# Editing a nanobody against an AA1-like domain-containing protein

A binder for this site has to cover exposed hydrophobic side chains while also satisfying the histidines and backbone groups that lie among them. Covering a greasy surface is generally favorable, but burying a polar group without a hydrogen-bond partner carries a cost. The site spans strands and loops of an AA1-like domain-containing protein from Hyphomicrobiales, and the binder was a 116-residue nanobody (VHH).

Target sequence, possibly one domain of the protein: MKLIASLLASTPLAAMPSLSVHAECRFSPFSFFPDRNDSVRVEVATDTNSFCDNSFREGPGYKFTKISVVSAPPHGIIATLGPMHYAYHALPNFKGTDQYTLKACAVVQGRHGCSTLTYVVTVQ

Starting nanobody: QVQLQESGGGLVQPGGSLRLSCAASGDISSSLLMGWYRQSPGKQRELVATIFSNGNKIHVYSVKGRFTISRENAKNAWYLQMNSLKPEDTGVYYCHARYSSTLDSWGQGTQVTVSS

All structures described here, and all gains, losses and neutral effects, were computational estimates rather than measurements. Residues are numbered sequentially along each chain, not by an antibody scheme.

In the starting model, the nanobody's CDR1 residues Leu32 and Leu33 covered target Ile77, Leu91 and Pro92. In CDR2, Phe52, Asn56 and Ile58 spread over a patch that included target Phe51, Leu81 and His89. Framework Tyr61 paired its backbone with that of target Thr80, while CDR3 reached target Leu91 and His75.

## 1. Lys57Ile

Lys57Ile, in CDR2, was predicted to bind much more tightly than the starting design and became the current lead. Both lysine and isoleucine only grazed target Phe51, so the contacts did not explain the gain.

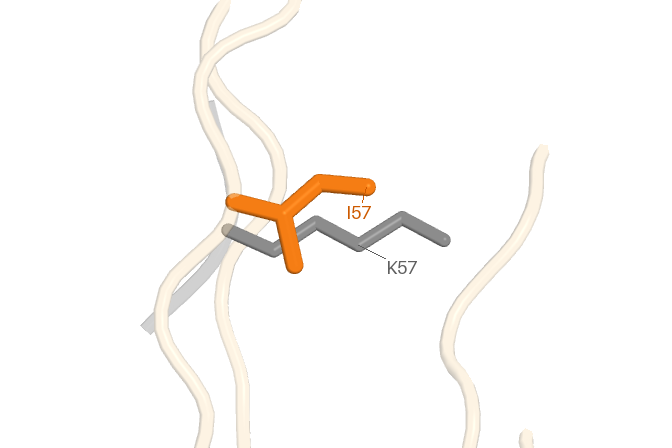
Lys57Ile is shown with the old side chain gray and the new one orange; target residues, blue in close-ups, are here too distant to be drawn. Here and below, any dashes link polar atoms that lie close in one sampled model; the text follows the consensus of the predictions, so the two can differ.

## 2. Phe52Val

Phe52Val was expected to enhance affinity, and it joined Ile57 in the current lead. The CDR2 phenylalanine had rested against target Ile77, His89 and Pro92. Valine kept His89 and Pro92, while the nanobody's Leu47 and Thr50 took over the contact with target Ile77. Nanobody Asn56 also gained a hydrogen bond to the backbone of target Asn49. A smaller hydrophobic side chain may have let its neighbors settle closer to the target.

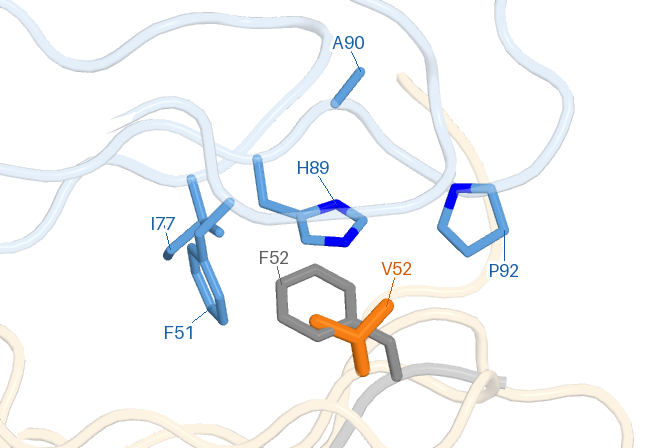
Phe52Val is shown with target Phe51, Ile77, His89, Ala90 and Pro92.

## 3. Val52Gln

Val52Gln ranked far lower than the current lead, so valine stayed. Where valine had lain against target His89 and Pro92, the glutamine mutant could not be placed reliably. A flexible polar amide was probably a poor match for these ring surfaces, which had accommodated both nonpolar residues.

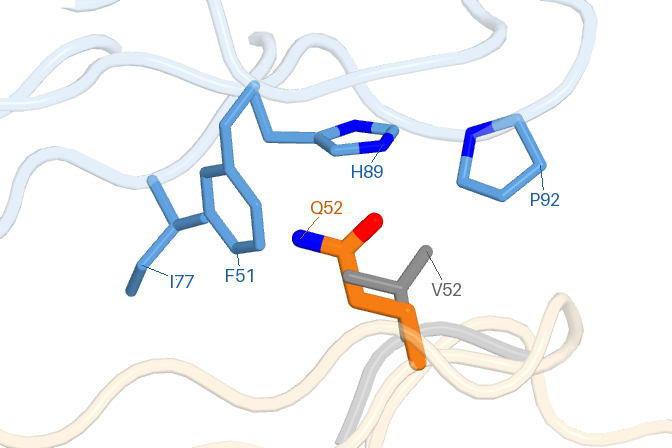
Val52Gln is laid onto the earlier design's pose, beside target Phe51, Ile77, His89 and Pro92.

## 4. Ser101Thr

In CDR3, Ser101Thr was computed to be strongly unfavorable and was dropped. Serine had both touched target His75 and hydrogen-bonded to it. Threonine kept the contact but lost the bond. Although both residues carry a hydroxyl, threonine's extra methyl group may have turned it away from the histidine.

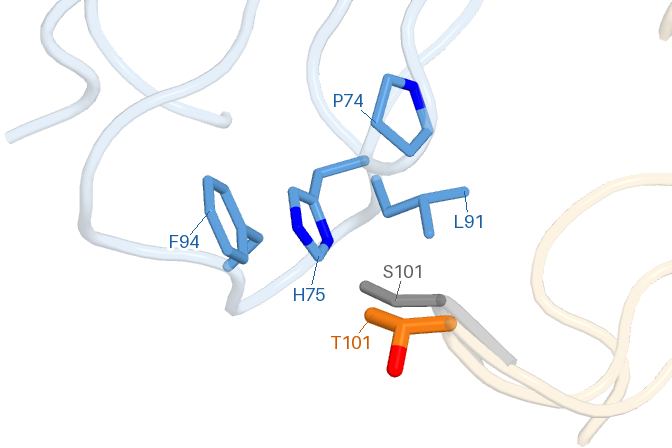
Ser101Thr appears with target Pro74, His75, Leu91 and Phe94.

## 5. Leu33Pro

Much weaker binding was predicted for Leu33Pro, leaving the current lead unchanged. The CDR1 leucine had bridged target Ile77 and Leu91, whereas the mutant's position on the target was uncertain. Proline has less reach and restricts the backbone, and either property could have disrupted this hydrophobic contact.

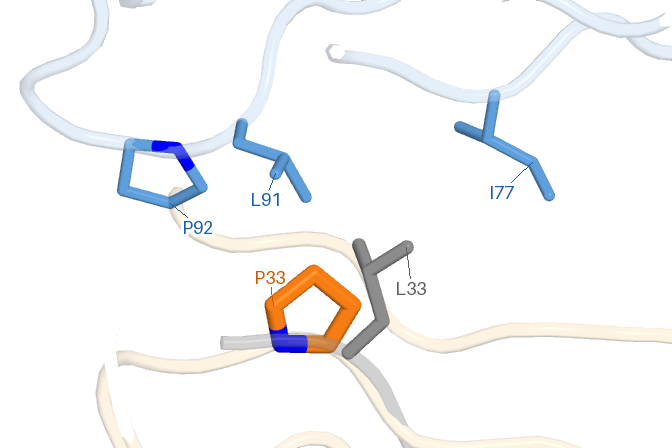
Leu33Pro is overlaid on the earlier design's pose, with target Ile77, Leu91 and Pro92.

## 6. Ser101Gln

Ser101Gln was expected to reduce affinity sharply and was not kept. Serine had hydrogen-bonded to target His75, but the mutant gave no dependable binding geometry. Glutamine can form hydrogen bonds too, though its polar group sits farther from the backbone and may have overshot this partner.

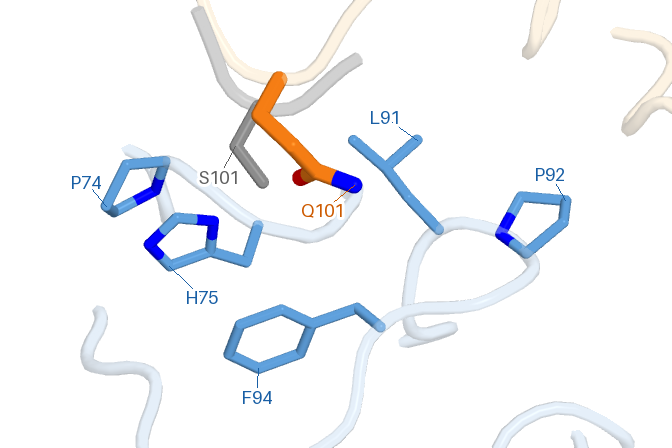
Ser101Gln is shown among target Pro74, His75, Leu91, Pro92 and Phe94.

## 7. Ser100Trp

The Ser100Trp mutant ranked far lower and was set aside. This CDR3 serine had only brushed target Leu91, and with tryptophan the complex could not be modelled with confidence. A light contact thus offered no assurance that a large ring would be accepted, although the cause of the loss remained unclear.

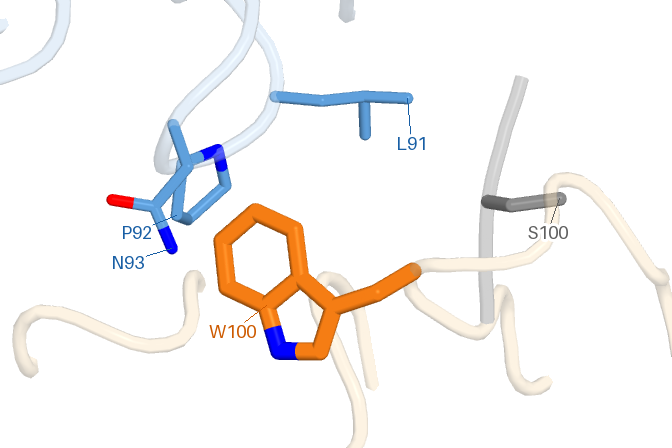
Ser100Trp is laid onto the earlier design's pose, near target Leu91, Pro92 and Asn93.

## 8. Ser101Tyr

With Ser101Tyr, the nanobody was predicted to bind much more weakly, so serine remained. Tyrosine traded the hydrogen bond to target His75 for contacts with target Leu91 and Phe94. Elsewhere, nanobody Leu33 lost touch with target Ile77, and nanobody Asn54 lost its hydrogen bond to the backbone of target Asn49. The new hydrophobic contacts apparently could not repay those losses.

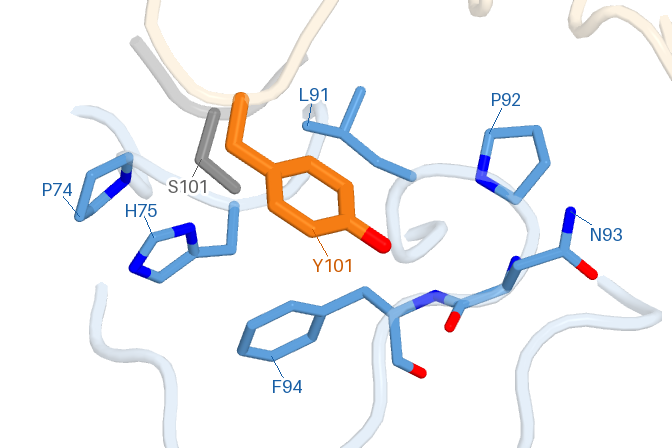
Ser101Tyr appears with target Pro74, His75, Leu91, Pro92, Asn93 and Phe94.

## 9. Asp104Glu

Asp104Glu was computed to be roughly neutral and was not carried forward. Neither residue at this CDR3 position made a persistent contact with the target. Lengthening the side chain while keeping its charge presumably changed little that the target could sense.

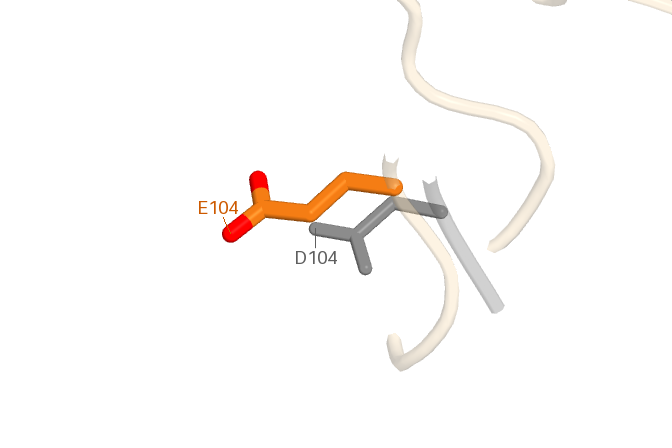
Asp104Glu is shown with no target residue near enough to be drawn.

## 10. Ile58Tyr

A large reduction in affinity was expected from Ile58Tyr, and the current lead kept isoleucine. That CDR2 residue had nestled against target Phe51, Ala79 and Leu81. Tyrosine retained these partners and added target Ala87, but nanobody Asn54 lost its hydrogen bond to the backbone of target Asn49. The bulkier ring may have shifted CDR2, touching more of the target while fitting it less well.

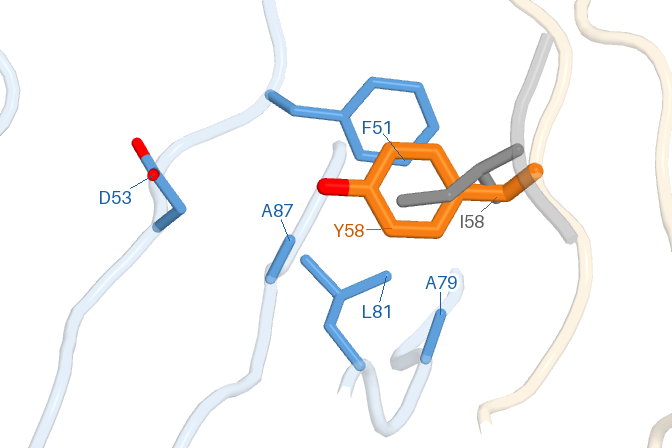
Ile58Tyr is shown with target Phe51, Asp53, Ala79, Leu81 and Ala87.

## 11. Asn56Ser

Asn56Ser ranked far below the current lead and was discarded. The CDR2 asparagine had lain against target Phe51 and His89 while hydrogen-bonding to His89 and to the backbone of target Asn49. No reliable arrangement emerged for the mutant. Serine's short hydroxyl probably could not span the partners that the amide had linked.

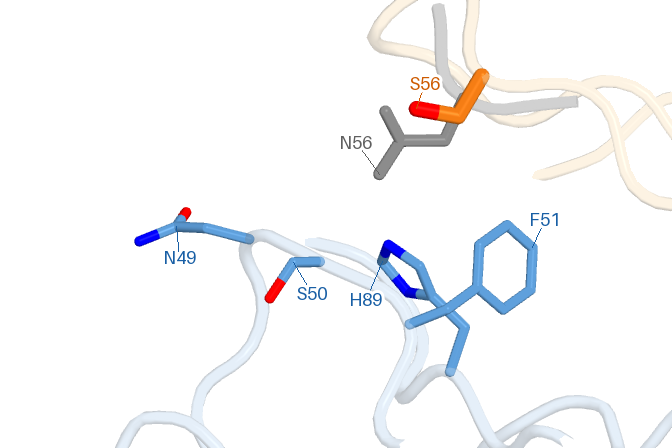
Asn56Ser is overlaid on the earlier design's pose, with target Asn49, Ser50, Phe51 and His89.

## 12. Leu33Asp

Leu33Asp was computed to be highly unfavorable, so leucine was retained. Its fit against target Ile77 and Leu91 gave way to an uncertain placement of the nanobody. A carboxylate is costly to strip of water beside aliphatic side chains. Together with the proline mutant, this suggested a need for a hydrophobic residue with leucine's reach.

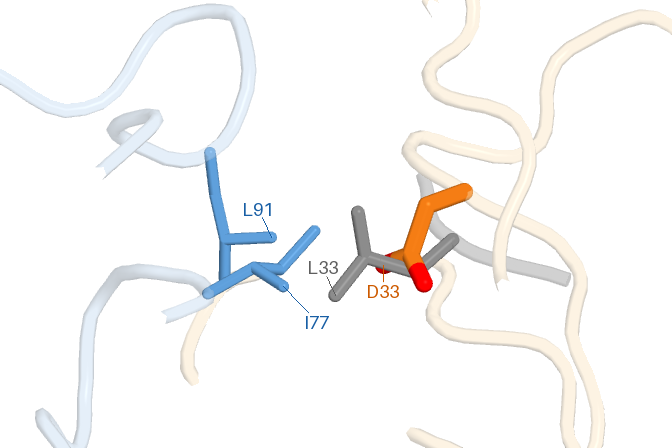
Leu33Asp appears beside target Ile77 and Leu91.

## 13. Ser100Ala

Ser100Ala was predicted to bind far more weakly and was not adopted. Alanine skimmed target Leu91 just as serine had, so the contacts offered no explanation. One possibility is that the serine hydroxyl helped to hold CDR3 in shape.

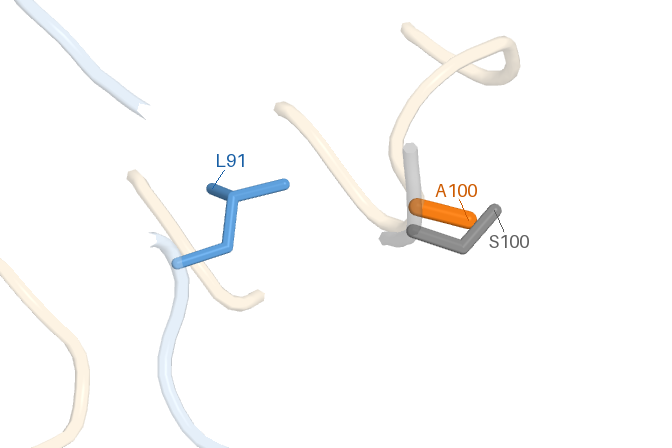
Ser100Ala is shown next to target Leu91.

## 14. Ser100Arg

Ser100Arg was expected to reduce affinity greatly, and the current lead stood. Arginine gave up serine's faint contact with target Leu91 and found no lasting partner. In the nanobody's CDR2, Asn54 lost its hydrogen bond to the backbone of target Asn49, and Ile58 lost target Ala79 and Leu81. Small, aromatic and charged replacements had all fared poorly, pointing to a role for serine beyond its size.

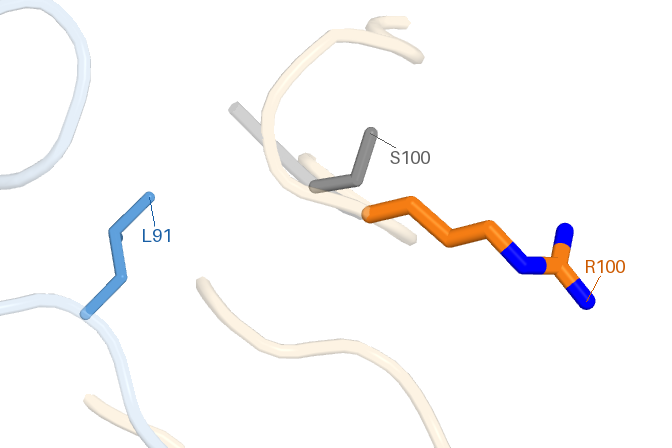
Ser100Arg is drawn with target Leu91.

## 15. Ile57Arg

Ile57Arg was predicted to bind more tightly, and the mutant, still carrying Val52, became the current lead. Arginine, like isoleucine, made only glancing contact with target Phe51. Nanobody Tyr61, however, gained a backbone-to-backbone hydrogen bond with target Leu81 and a contact with target His85, while leaving target Gly82. Nanobody Leu47 lost target Ile77, and nanobody Ile58 lost target Ala79.

The benefit may have come from this shift along the target strand. Neither charge nor hydrophobicity alone could account for it, since isoleucine had outranked lysine and was now outranked by arginine.

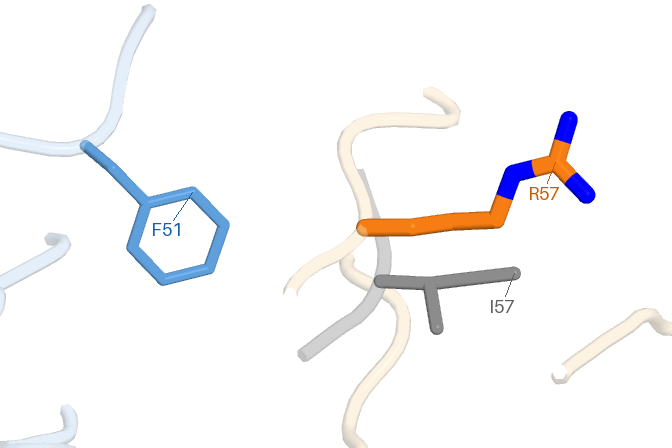
Ile57Arg is shown beside target Phe51.

## 16. Ser101Gly

Ser101Gly ranked much lower and was rejected. In the current lead, serine hydrogen-bonded to target His75 and the backbone of target Pro74, whereas glycine scarcely reached target Pro74 and Leu91. Nanobody Arg98 also lost its hydrogen bond to that Pro74 backbone and its contact with target Leu91, although nanobody Asn54 gained a bond to the backbone of target Thr48. Along with the threonine, glutamine and tyrosine mutants, this suggested that a small, precisely placed hydroxyl anchored CDR3.

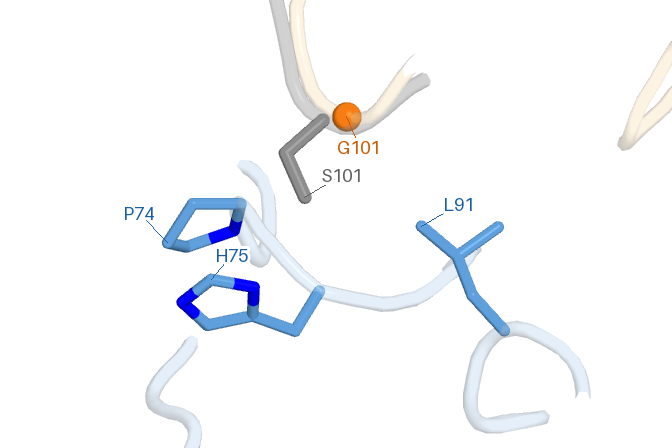
Ser101Gly appears with target Pro74, His75 and Leu91.

## 17. Leu32Asp

Leu32Asp was computed to be very unfavorable, and leucine stayed. Both residues at this CDR1 position sat against target Leu91 and Pro92. The partners were the same, but aspartate brought a charge to a nonpolar surface, probably shedding water with nothing to compensate.

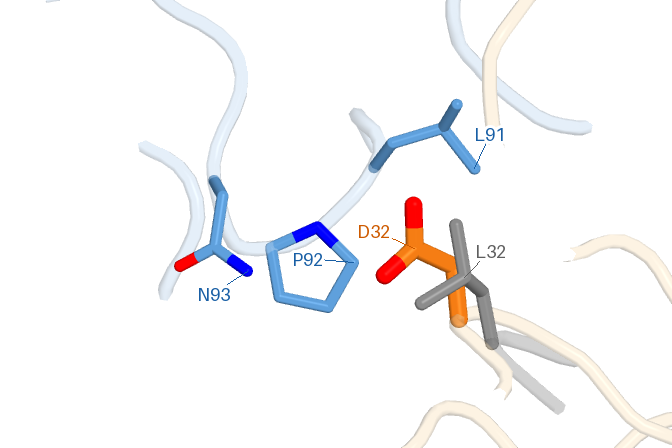
Leu32Asp is shown with target Leu91, Pro92 and Asn93.

## The final design and what the target wants

The best design overall was mutant 15, which differed from the start by Phe52Val + Lys57Arg. It ranked far higher than the starting nanobody, and its interface was modelled with confidence.

Final nanobody: QVQLQESGGGLVQPGGSLRLSCAASGDISSSLLMGWYRQSPGKQRELVATIVSNGNRIHVYSVKGRFTISRENAKNAWYLQMNSLKPEDTGVYYCHARYSSTLDSWGQGTQVTVSS

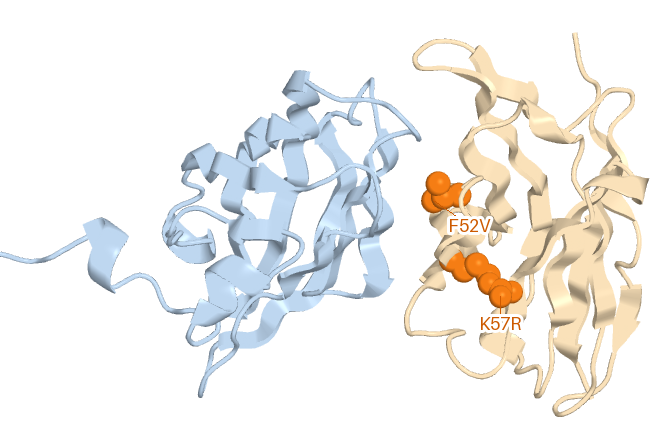
The whole final complex is shown with the target pale blue, the nanobody pale orange and the side chains that differ from the start as orange spheres.

The predictions favored aliphatic side chains of moderate size over the target's hydrophobic surface. Nanobody Leu32 and Leu33 covered target Ile77, Leu91 and Pro92, nanobody Val52 met target Phe51, His89 and Pro92, and nanobody Ile58 lay on target Phe51 and Leu81. The nanobody's Leu47, Thr50, Val60 and Tyr61 extended this footprint, though they were never edited.

For the target's histidines and loop backbone, the predictions favored short polar side chains: nanobody Asn56 for target Asn49 and His89, and nanobody Ser101 for target Pro74 and His75. The nanobody's Asn54, Tyr61 and Arg98 added hydrogen bonds to the target backbone. Arginine at nanobody position 57 and serine at 100 were also preferred, for reasons their own contacts did not reveal.

On the nanobody, the predictions argued against aspartate at 32 or 33, proline at 33, glutamine or phenylalanine at 52, serine at 56, tyrosine at 58 and every replacement tried for Ser100 or Ser101. They favored a compact hydrophobic fit that left the surrounding hydrogen bonds intact.